The target was a transglutaminase-like superfamily protein from Actinomycetes.

Target sequence: MTTPSALDRPDAVPLRRRMAAKAAVGVARLLAPLPPRRLRAVLGVVRRGARPADVATAKSARDAVLAASLTCLGPRGCLPRSIAVALLCRAGGTWPTWCVGVRVLPPFGAHAWVEADGRLVDEGVPVDYFRRLVTVPPVEPGHRARR

Starting nanobody, numbered sequentially along the chain: QVQLQESGGGLVQPGSSLRLSCAASGFSLNWYFLHWVRQAPGKGPEWVSIITWFEDFTNYATSVKGRFSISRDNPSKTLYLQMNSLRPEDSAVYYCARTDPFGPPDYGLDKYLDYRGQGTQVTVSS

Folding the sequences together gives this model.
């Protein structure tokens, strides 16, 4: 059982973590207006050197981003939110799969999210709910040519 | 402010081709889906085609598939519809529309297609 204390409260997130989340949101807001191809290219560079994020890491980053910015909760909030989550993961040395796609059900709308371990992180829908149009996965770690 | 201006319509014979243009101003096209919709006299609007952020993600109404081709040029803020093998049934006012696909959570109801222009008349008749 976890021991309750003031240090274990969710709102007692270290100042550094809160500032990192706010900085990630700020950078994400600057990146979000970029054309989709340019955004993909920028994130493709930023991901370099990072290990794949697991679900727990990506979810923790998502929770921190949502706590740091109310604008990430709004109707257009998913794009800057997804970028901020990836950036916050990157600051910790990891990278989730960043995705933008279209819902397969009418009306056709877009969504931006992250995936880890083949799962959508806190989207509450099946994995095939979206048709992915743009993805930026982690660089393939430990790839070995078998010859 | 935000404008979508259609052009390129005209009176043509069956089997002819036309290219419609839609000039956009007052917004960045980058993250918008773009559409062509047509409306014949006495009928409701009929969706014709969609193009997403990349030219390779397009779709068409069954009635025009294989004959019409949608494209976009984001630097010039222009959407196009190449219409080949025109038929009398294609006669309509053609409108371009945009969709903010990241819009309100109630996706695709009355606010899905944003029309801002007067349309361009296409008449296919002998």
């Amino acid at each position: 059982m976890t021991t309750p204390s003031a240090l274990d409260r969710p709102d007692a997130v270290p100042l550094r973590r809160r500032m990192a989340a706010k900085a990630a949101v700020g950078v994400a807001r600057l990146l979000a207006p970029l054309p989709p191809r340019r955004l993909r290219a920028v994130l493709g560079v930023v991901r370099r050197g990072a290990r794949p994020a697991d679900v727990a890491t990506a979810k923790s980053a998502r929770d921190a981003v949502l706590a740091a910015s109310l604008t990430c909760l709004g109707p257009r909030g998913c794009l800057p939110r997804s970028i901020a989550v990836a950036l916050l993961c990157r600051a910790g040395g990891t990278w989730p799969t960043w995705c933008v796609g279209v819902r397969v059900l009418p009306p056709f709308g877009a969504h931006a999210w992250v995936e880890a371990d083949g799962r959508l992180v806190d989207e509450g829908v099946p994995v095939d709910y979206f048709r992915r149009l743009v993805t930026v996965p982690p660089v393939e770690p430990g790839h070995r040519a078998r010859r | 402010q935000v404008q979508l201006q259609e052009s390129g319509g005209g009176l043509v014979q069956p089997g002819s081709s036309l290219r419609l243009s839609c000039a956009a101003s007052g917004f960045s096209l980058n993250w918008y889906f773009l559409h062509w919709v047509r409306q014949a006299p006495g009928k409701g609007p009929e969706w014709v085609s969609i193009i997403t952020w990349f030219e390779d993600f397009t779709n068409y109404a069954t009635s025009v598939k294989g004959r019409f081709s949608i494209s976009r040029d984001n630097p010039s803020k222009t959407l196009y519809l190449q219409m080949n093998s025109l038929r009398p049934e294609d006669s309509a006012v053609y409108y371009c529309a945009r969709t903010d696909p990241f819009g309100p959570p109630d996706y695709g109801l009355d606010k899905y297609l944003d029309y801002r222009g007067q349309g361009t008349q296409v008449t296919v008749s002998s």

The structures and binding effects described here were computed rather than measured, and are best read as a prediction model's plausible guesses.

## Round 1: F57V+F102N

In the binder, F57 of CDR2 lay against target R131 and L133, while F102 of CDR3 sat among target C78, L79, V100, A110 and H111. With F57V+F102N introduced, predicted affinity fell sharply. The variant could not be placed reliably on the target. A polar asparagine probably suited the largely hydrophobic pocket poorly, although the loss of either ring could have contributed.

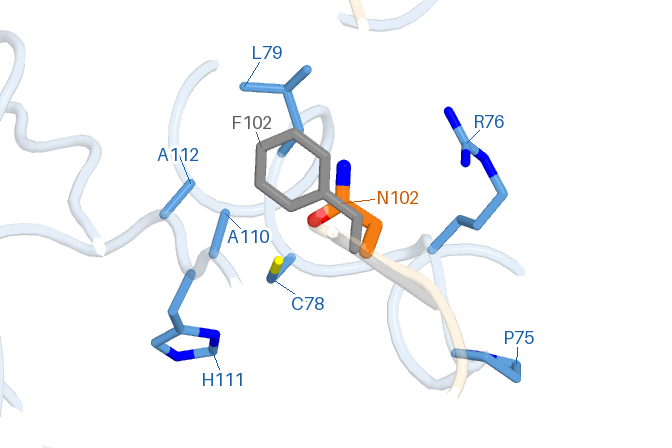
F102N laid onto the parent's pose, with the old side chain gray, the new one orange, and target residues including C78, L79, A110 and H111 blue. In every panel, a dashed line is a polar contact in that particular model; the text goes by what most predictions agree on, which may be fewer bonds.

## Round 2: W31L+W53V

Binder W31 touched target P36, L39 and L79 and hydrogen-bonded to the L34 backbone; binder W53 covered target P36, V100, A110 and L133. If W31L+W53V was made, binding was expected to be far poorer. No dependable pose emerged. Both replacements were still hydrophobic, so the problem may have been lost surface area or the lost indole hydrogen-bond donors.

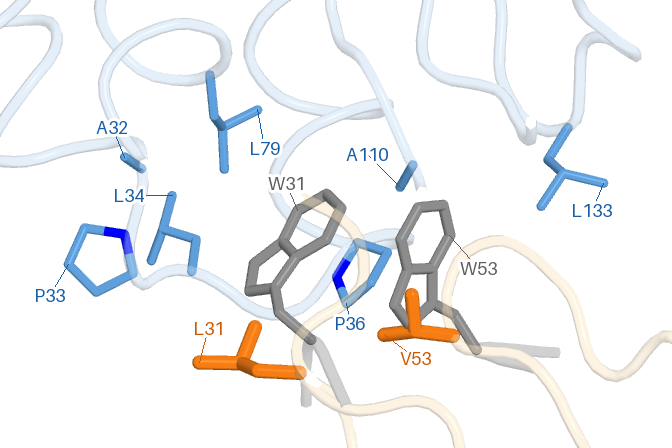
W31L+W53V laid onto the parent's pose, near target L34, P36, L79, A110 and L133.

## Round 3: T52Y+W53I

Binder W53 was changed again, this time with its neighbour T52, which only grazed target L133. The T52Y+W53I variant was predicted to bind about as well as the parent sequence, and was not kept. I53 retained only target L133, and binder F102 lost target L79, but Y52 reached target V102 and L133. The new ring may have made up for the one removed next door.

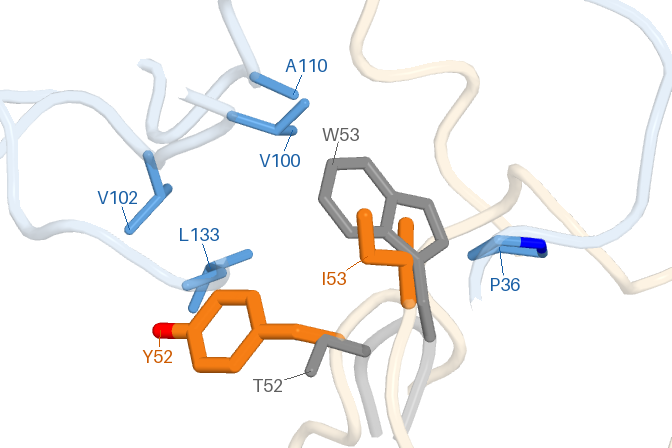
T52Y+W53I with target P36, V100, V102, A110 and L133.

## Round 4: F57Y+P105L

Binder F57 rested on target R131 and L133, and binder P105 on target P75. With F57Y+P105L introduced, modelled affinity held steady, and the parent sequence stayed. Y57 kept both partners, as one might expect with the ring preserved. The new leucine met target G109 instead of P75, and binder F102 let go of target V100, with no evident net cost.

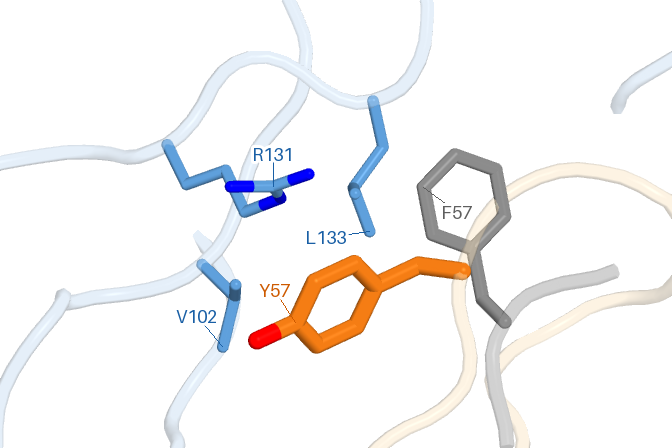
F57Y beside target V102, R131 and L133.

## Round 5: F33Y+G108D

Binder F33 leaned on target V102, whereas binder G108 had no lasting contact. If F33Y+G108D was made, binding was expected to be comparable, and neither substitution was retained. Y33 kept V102, touched target G109 and hydrogen-bonded to its backbone. Binder N30 and N59 gained hydrogen bonds to the backbones of target P33 and V104. Such bonds replace ones made with water, which may explain the lack of benefit.

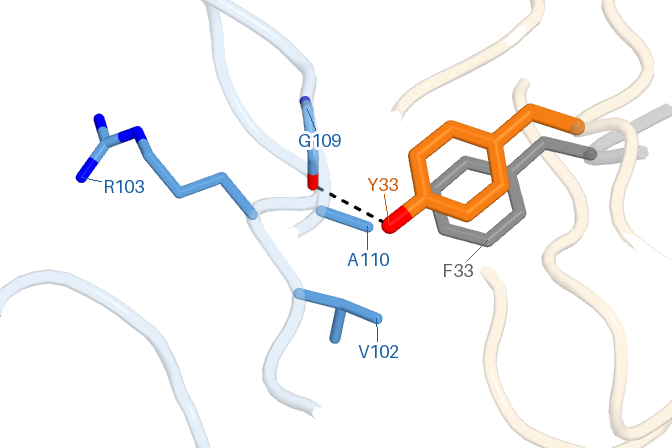
F33Y with target V102, R103, G109 and A110.

## Round 6: F54Q+F102I

Binder F54 lay across target P36, R37 and V134, and binder F102 occupied the pocket around target C78 and L79. The F54Q+F102I variant was predicted to bind less avidly than the parent sequence. Q54 made no persistent contact, and I102 merely brushed target R76, L79 and A110. Glutamine was presumably too polar for its patch, or isoleucine too short for its pocket, or both.

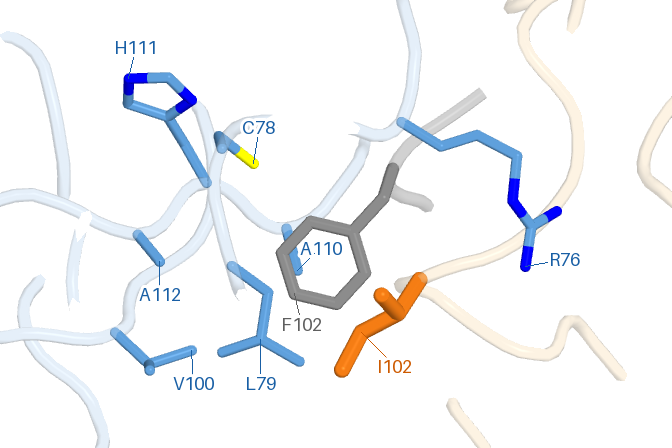
F102I among target R76, C78, L79, A110 and H111.

## Round 7: Y107H+Y112D

In CDR3, binder Y107 touched target R103 and P107; binder Y112 touched target P107 and F108 and hydrogen-bonded to the latter's backbone. With Y107H+Y112D introduced, predicted affinity rose, and this became the parent sequence. Neither new residue held a steady contact, although binder W53 gained target V102. The contacts did not readily explain the improvement; perhaps removing bulk beside this target loop let the rest of the binder settle.

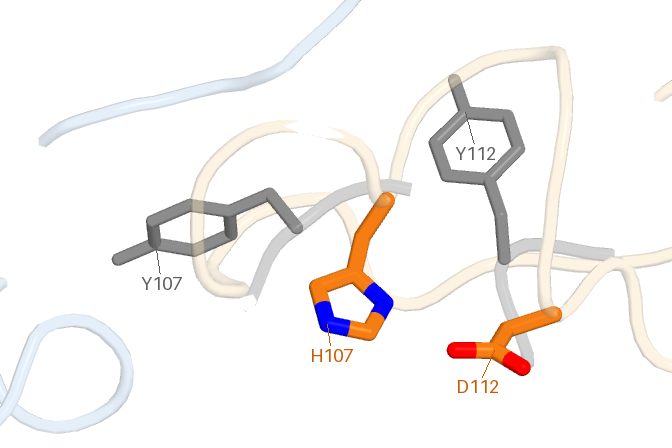
Y107H+Y112D, with the previous binder laid onto the new pose.

## Round 8: P101M+F102V

Binder P101 sat on target G109 and A110, sharing a main-chain hydrogen bond with A110, while binder F102 filled the adjacent pocket. If P101M+F102V was made, binding was predicted to be poorer. The pose moved: M101 entered the pocket, against target C78, L79, A110, H111 and A112, and binder V102 took over the hydrogen bond. The loop seemed to have slipped by one residue, leaving methionine as an imperfect stand-in for the ring.

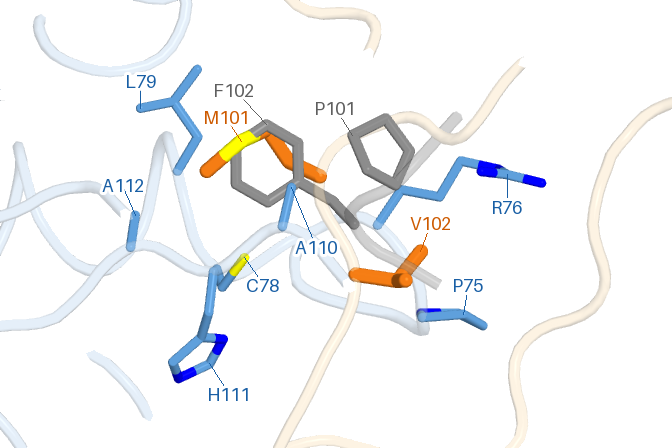
P101M+F102V with target C78, L79, A110, H111 and A112.

## Round 9: N30E+F102S

Binder N30 rested against target P35, and binder F102 lay in its usual pocket. The N30E+F102S variant was expected to bind much less avidly than the parent sequence. The model found no convincing bound arrangement. The glutamate could have played a part, but as in round 1, a small polar residue probably left the pocket unfilled.

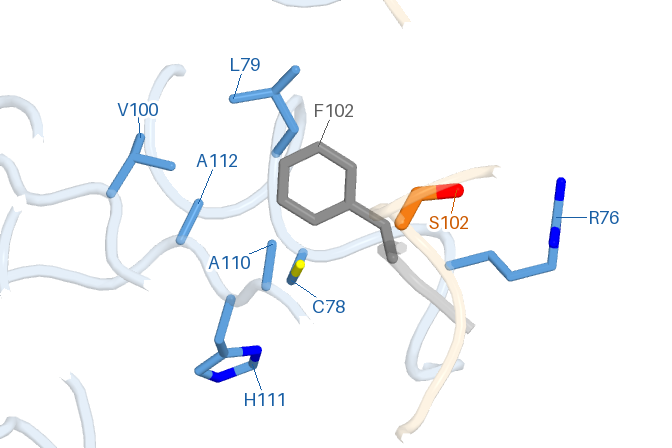
F102S laid onto the parent's pose, among target C78, L79, V100, A110 and H111.

## Round 10: F33I+L109W

Binder F33 now contacted target V102 and G109, while binder L109 just reached target F108. With F33I+L109W introduced, computed affinity fell. I33 only skimmed target V102 and A110, and W109 settled on target G109, which binder P101 no longer touched. Binder W31 also lost a hydrogen bond to the target A32 backbone. Either the missing ring or crowding by the new tryptophan could have been responsible.

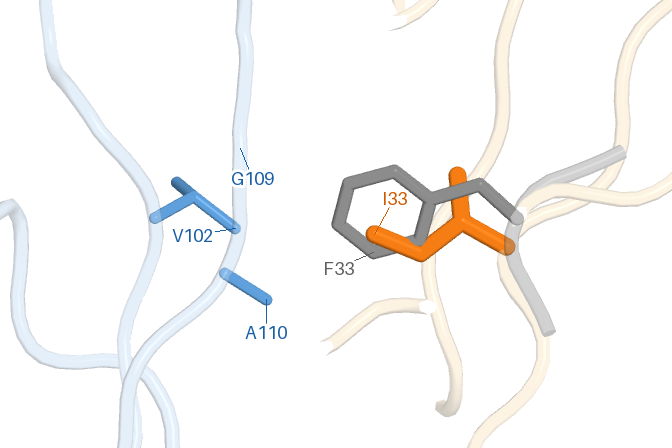
F33I beside target V102, G109 and A110.

## Round 11: I50L+F54L

Binder I50 touched target F108, and binder F54 spanned target P36, R37, L133 and V134. If I50L+F54L was made, binding was expected to be poorer. L50 lost steady contact, L54 kept only target P36 and R37, and binder W53 came away from target V102. Both substitutions preserved hydrophobic character, suggesting that shape and reach mattered here too.

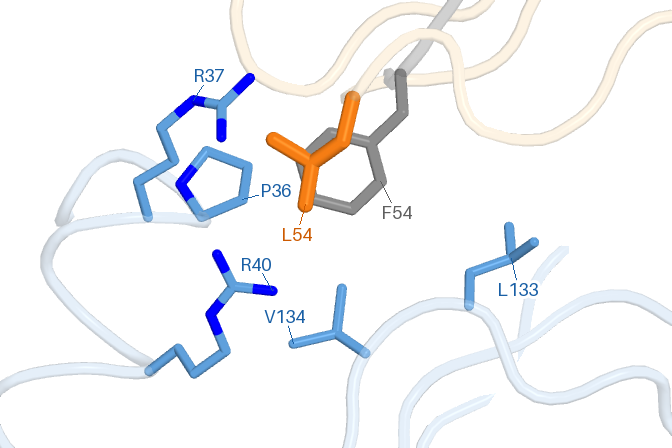
F54L with target P36, R37, R40, L133 and V134.

## Round 12: F33Y+L109F

Binder F33, on target V102 and G109, was again changed together with binder L109, at the edge of target F108. The F33Y+L109F variant was predicted to bind far less avidly than the parent sequence. Y33 touched target V102 and A110, and F109 pressed on target P107, F108 and G109. Binder P101 again lost target G109, and binder W53 lost target V102. Since F33Y had been tolerated in round 5, albeit in another background, the aromatic at binder position 109 was the likelier cause.

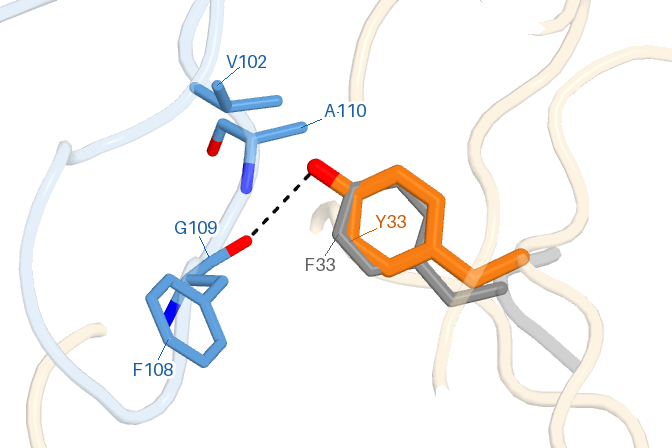
F33Y with target V102, F108, G109 and A110.

## Round 13: G103A+D106S

Binder G103 made glancing contact with target P75 and R76, and binder D106 had no regular partner on the target. With G103A+D106S introduced, predicted affinity rose, and both substitutions joined the parent sequence. A103 rested against target R76, while S106 stayed free. The added methyl may have improved packing or stiffened the loop, though removing the aspartate's charge could also have helped.

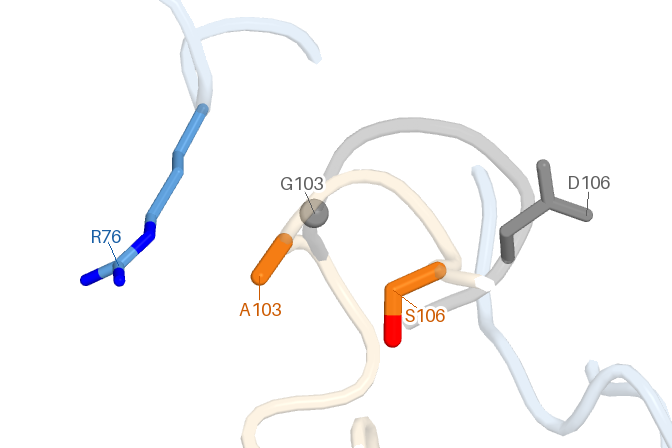
G103A+D106S with target R76.

## Round 14: T58I+P101F

Binder T58 grazed target V104, and binder P101 lay on target G109 and A110, bonded to the A110 backbone. If T58I+P101F was made, binding was expected to be poorer. I58 found no stable partner. The binder shifted as F101 gave up the hydrogen bond and met target C78, L79, A110 and H111, and binder F54 and F57 both left target L133. As in round 8, a large residue at 101 appeared to claim its neighbour's pocket and displace the interface.

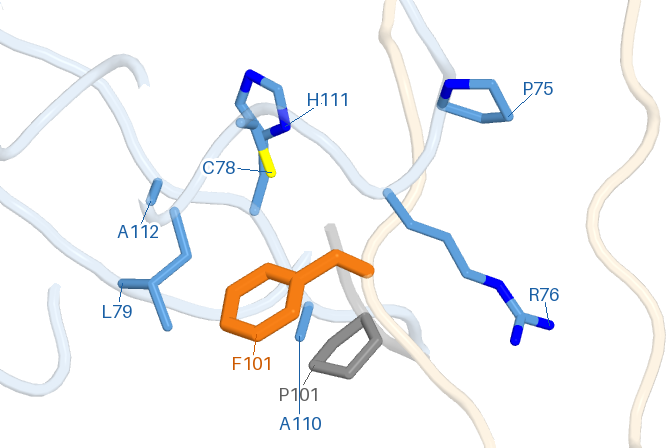
P101F near target C78, L79, A110 and H111, with the previous binder laid onto the new pose.

## Round 15: P101A+H107Y

Binder P101, against target G109 and A110, became alanine, while binder H107, which had no lasting contact, returned to tyrosine. The P101A+H107Y variant was predicted to bind about as well as the parent sequence, which was retained. A101 preserved the main-chain bond to target A110 without proline's packing, and Y107 regained target P107. A small residue that kept the backbone in place seemed sufficient at 101.

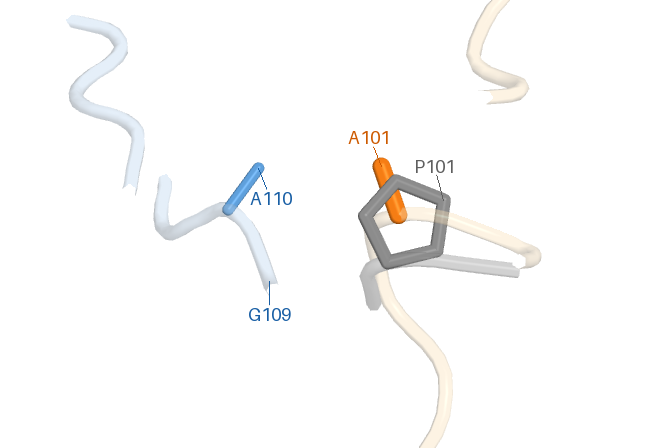
P101A beside target G109 and A110.

## Round 16: H107Y+D112Y

Binder H107 and D112, neither in steady contact with the target, both returned to tyrosine. With H107Y+D112Y introduced, modelled affinity fell. Both rings touched target P107, and Y112 hydrogen-bonded to the target F108 backbone. However, binder H35 and W47 lost F108, and binder N30 lost its bond to target P33. Given that H107Y was tolerated in round 15, Y112 was the stronger suspect, perhaps making its contacts at the expense of more useful ones.

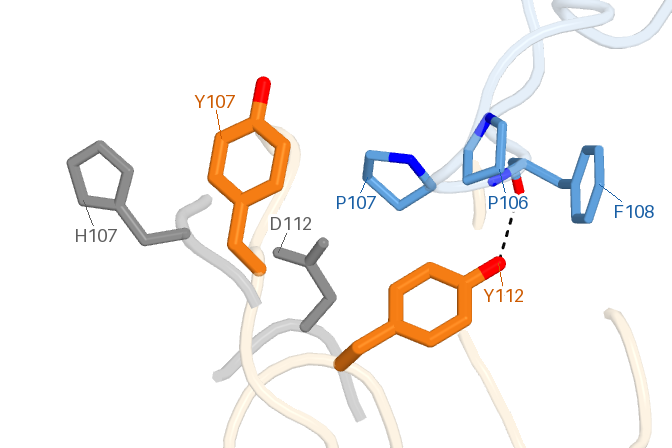
H107Y+D112Y with target P106, P107 and F108.

## The final design and what the predictions favor

The best design came from round 13 and carried G103A+D106S+Y107H+Y112D. It was predicted to bind far better than the starting nanobody, with moderate confidence in the modelled interface.

Final sequence: QVQLQESGGGLVQPGSSLRLSCAASGFSLNWYFLHWVRQAPGKGPEWVSIITWFEDFTNYATSVKGRFSISRDNPSKTLYLQMNSLRPEDSAVYYCARTDPFAPPSHGLDKDLDYRGQGTQVTVSS

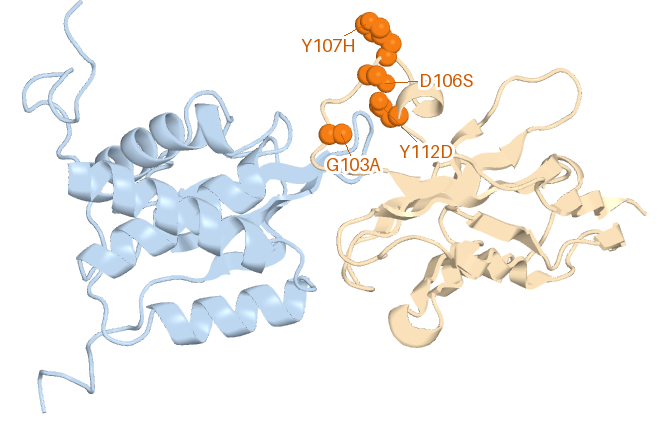
The final complex, with the target pale blue, the binder pale orange, and side chains that differ from the start as orange spheres.

The predictions favor an aromatic binding face. Phenylalanine at binder position 102 fits the pocket of target C78, L79, A110 and H111; every variant replacing it fared worse, though each carried a second substitution. Binder W31 covers target P36, L39 and L79 and bonds to nearby backbone. Binder W53, F54 and F57 gather around target L133, while binder F33 and I50 meet target V102 and F108, respectively. Tyrosine appears acceptable at binder position 57 and possibly 33, and a smaller residue at 53 was tolerated alongside tyrosine at 52. Acidic binder residues E55 and D100 form salt bridges with target R37 and R76, although neither was varied.

In the binder's CDR3, the predictions favor proline or alanine at 101, preserving the backbone bond to target A110, together with the pairs A103 and S106, and H107 and D112. They argue against small or polar residues at 102, large ones at 101, loss of the ring at 54, and probably aromatics at 109 or 112, even where these add contacts of their own.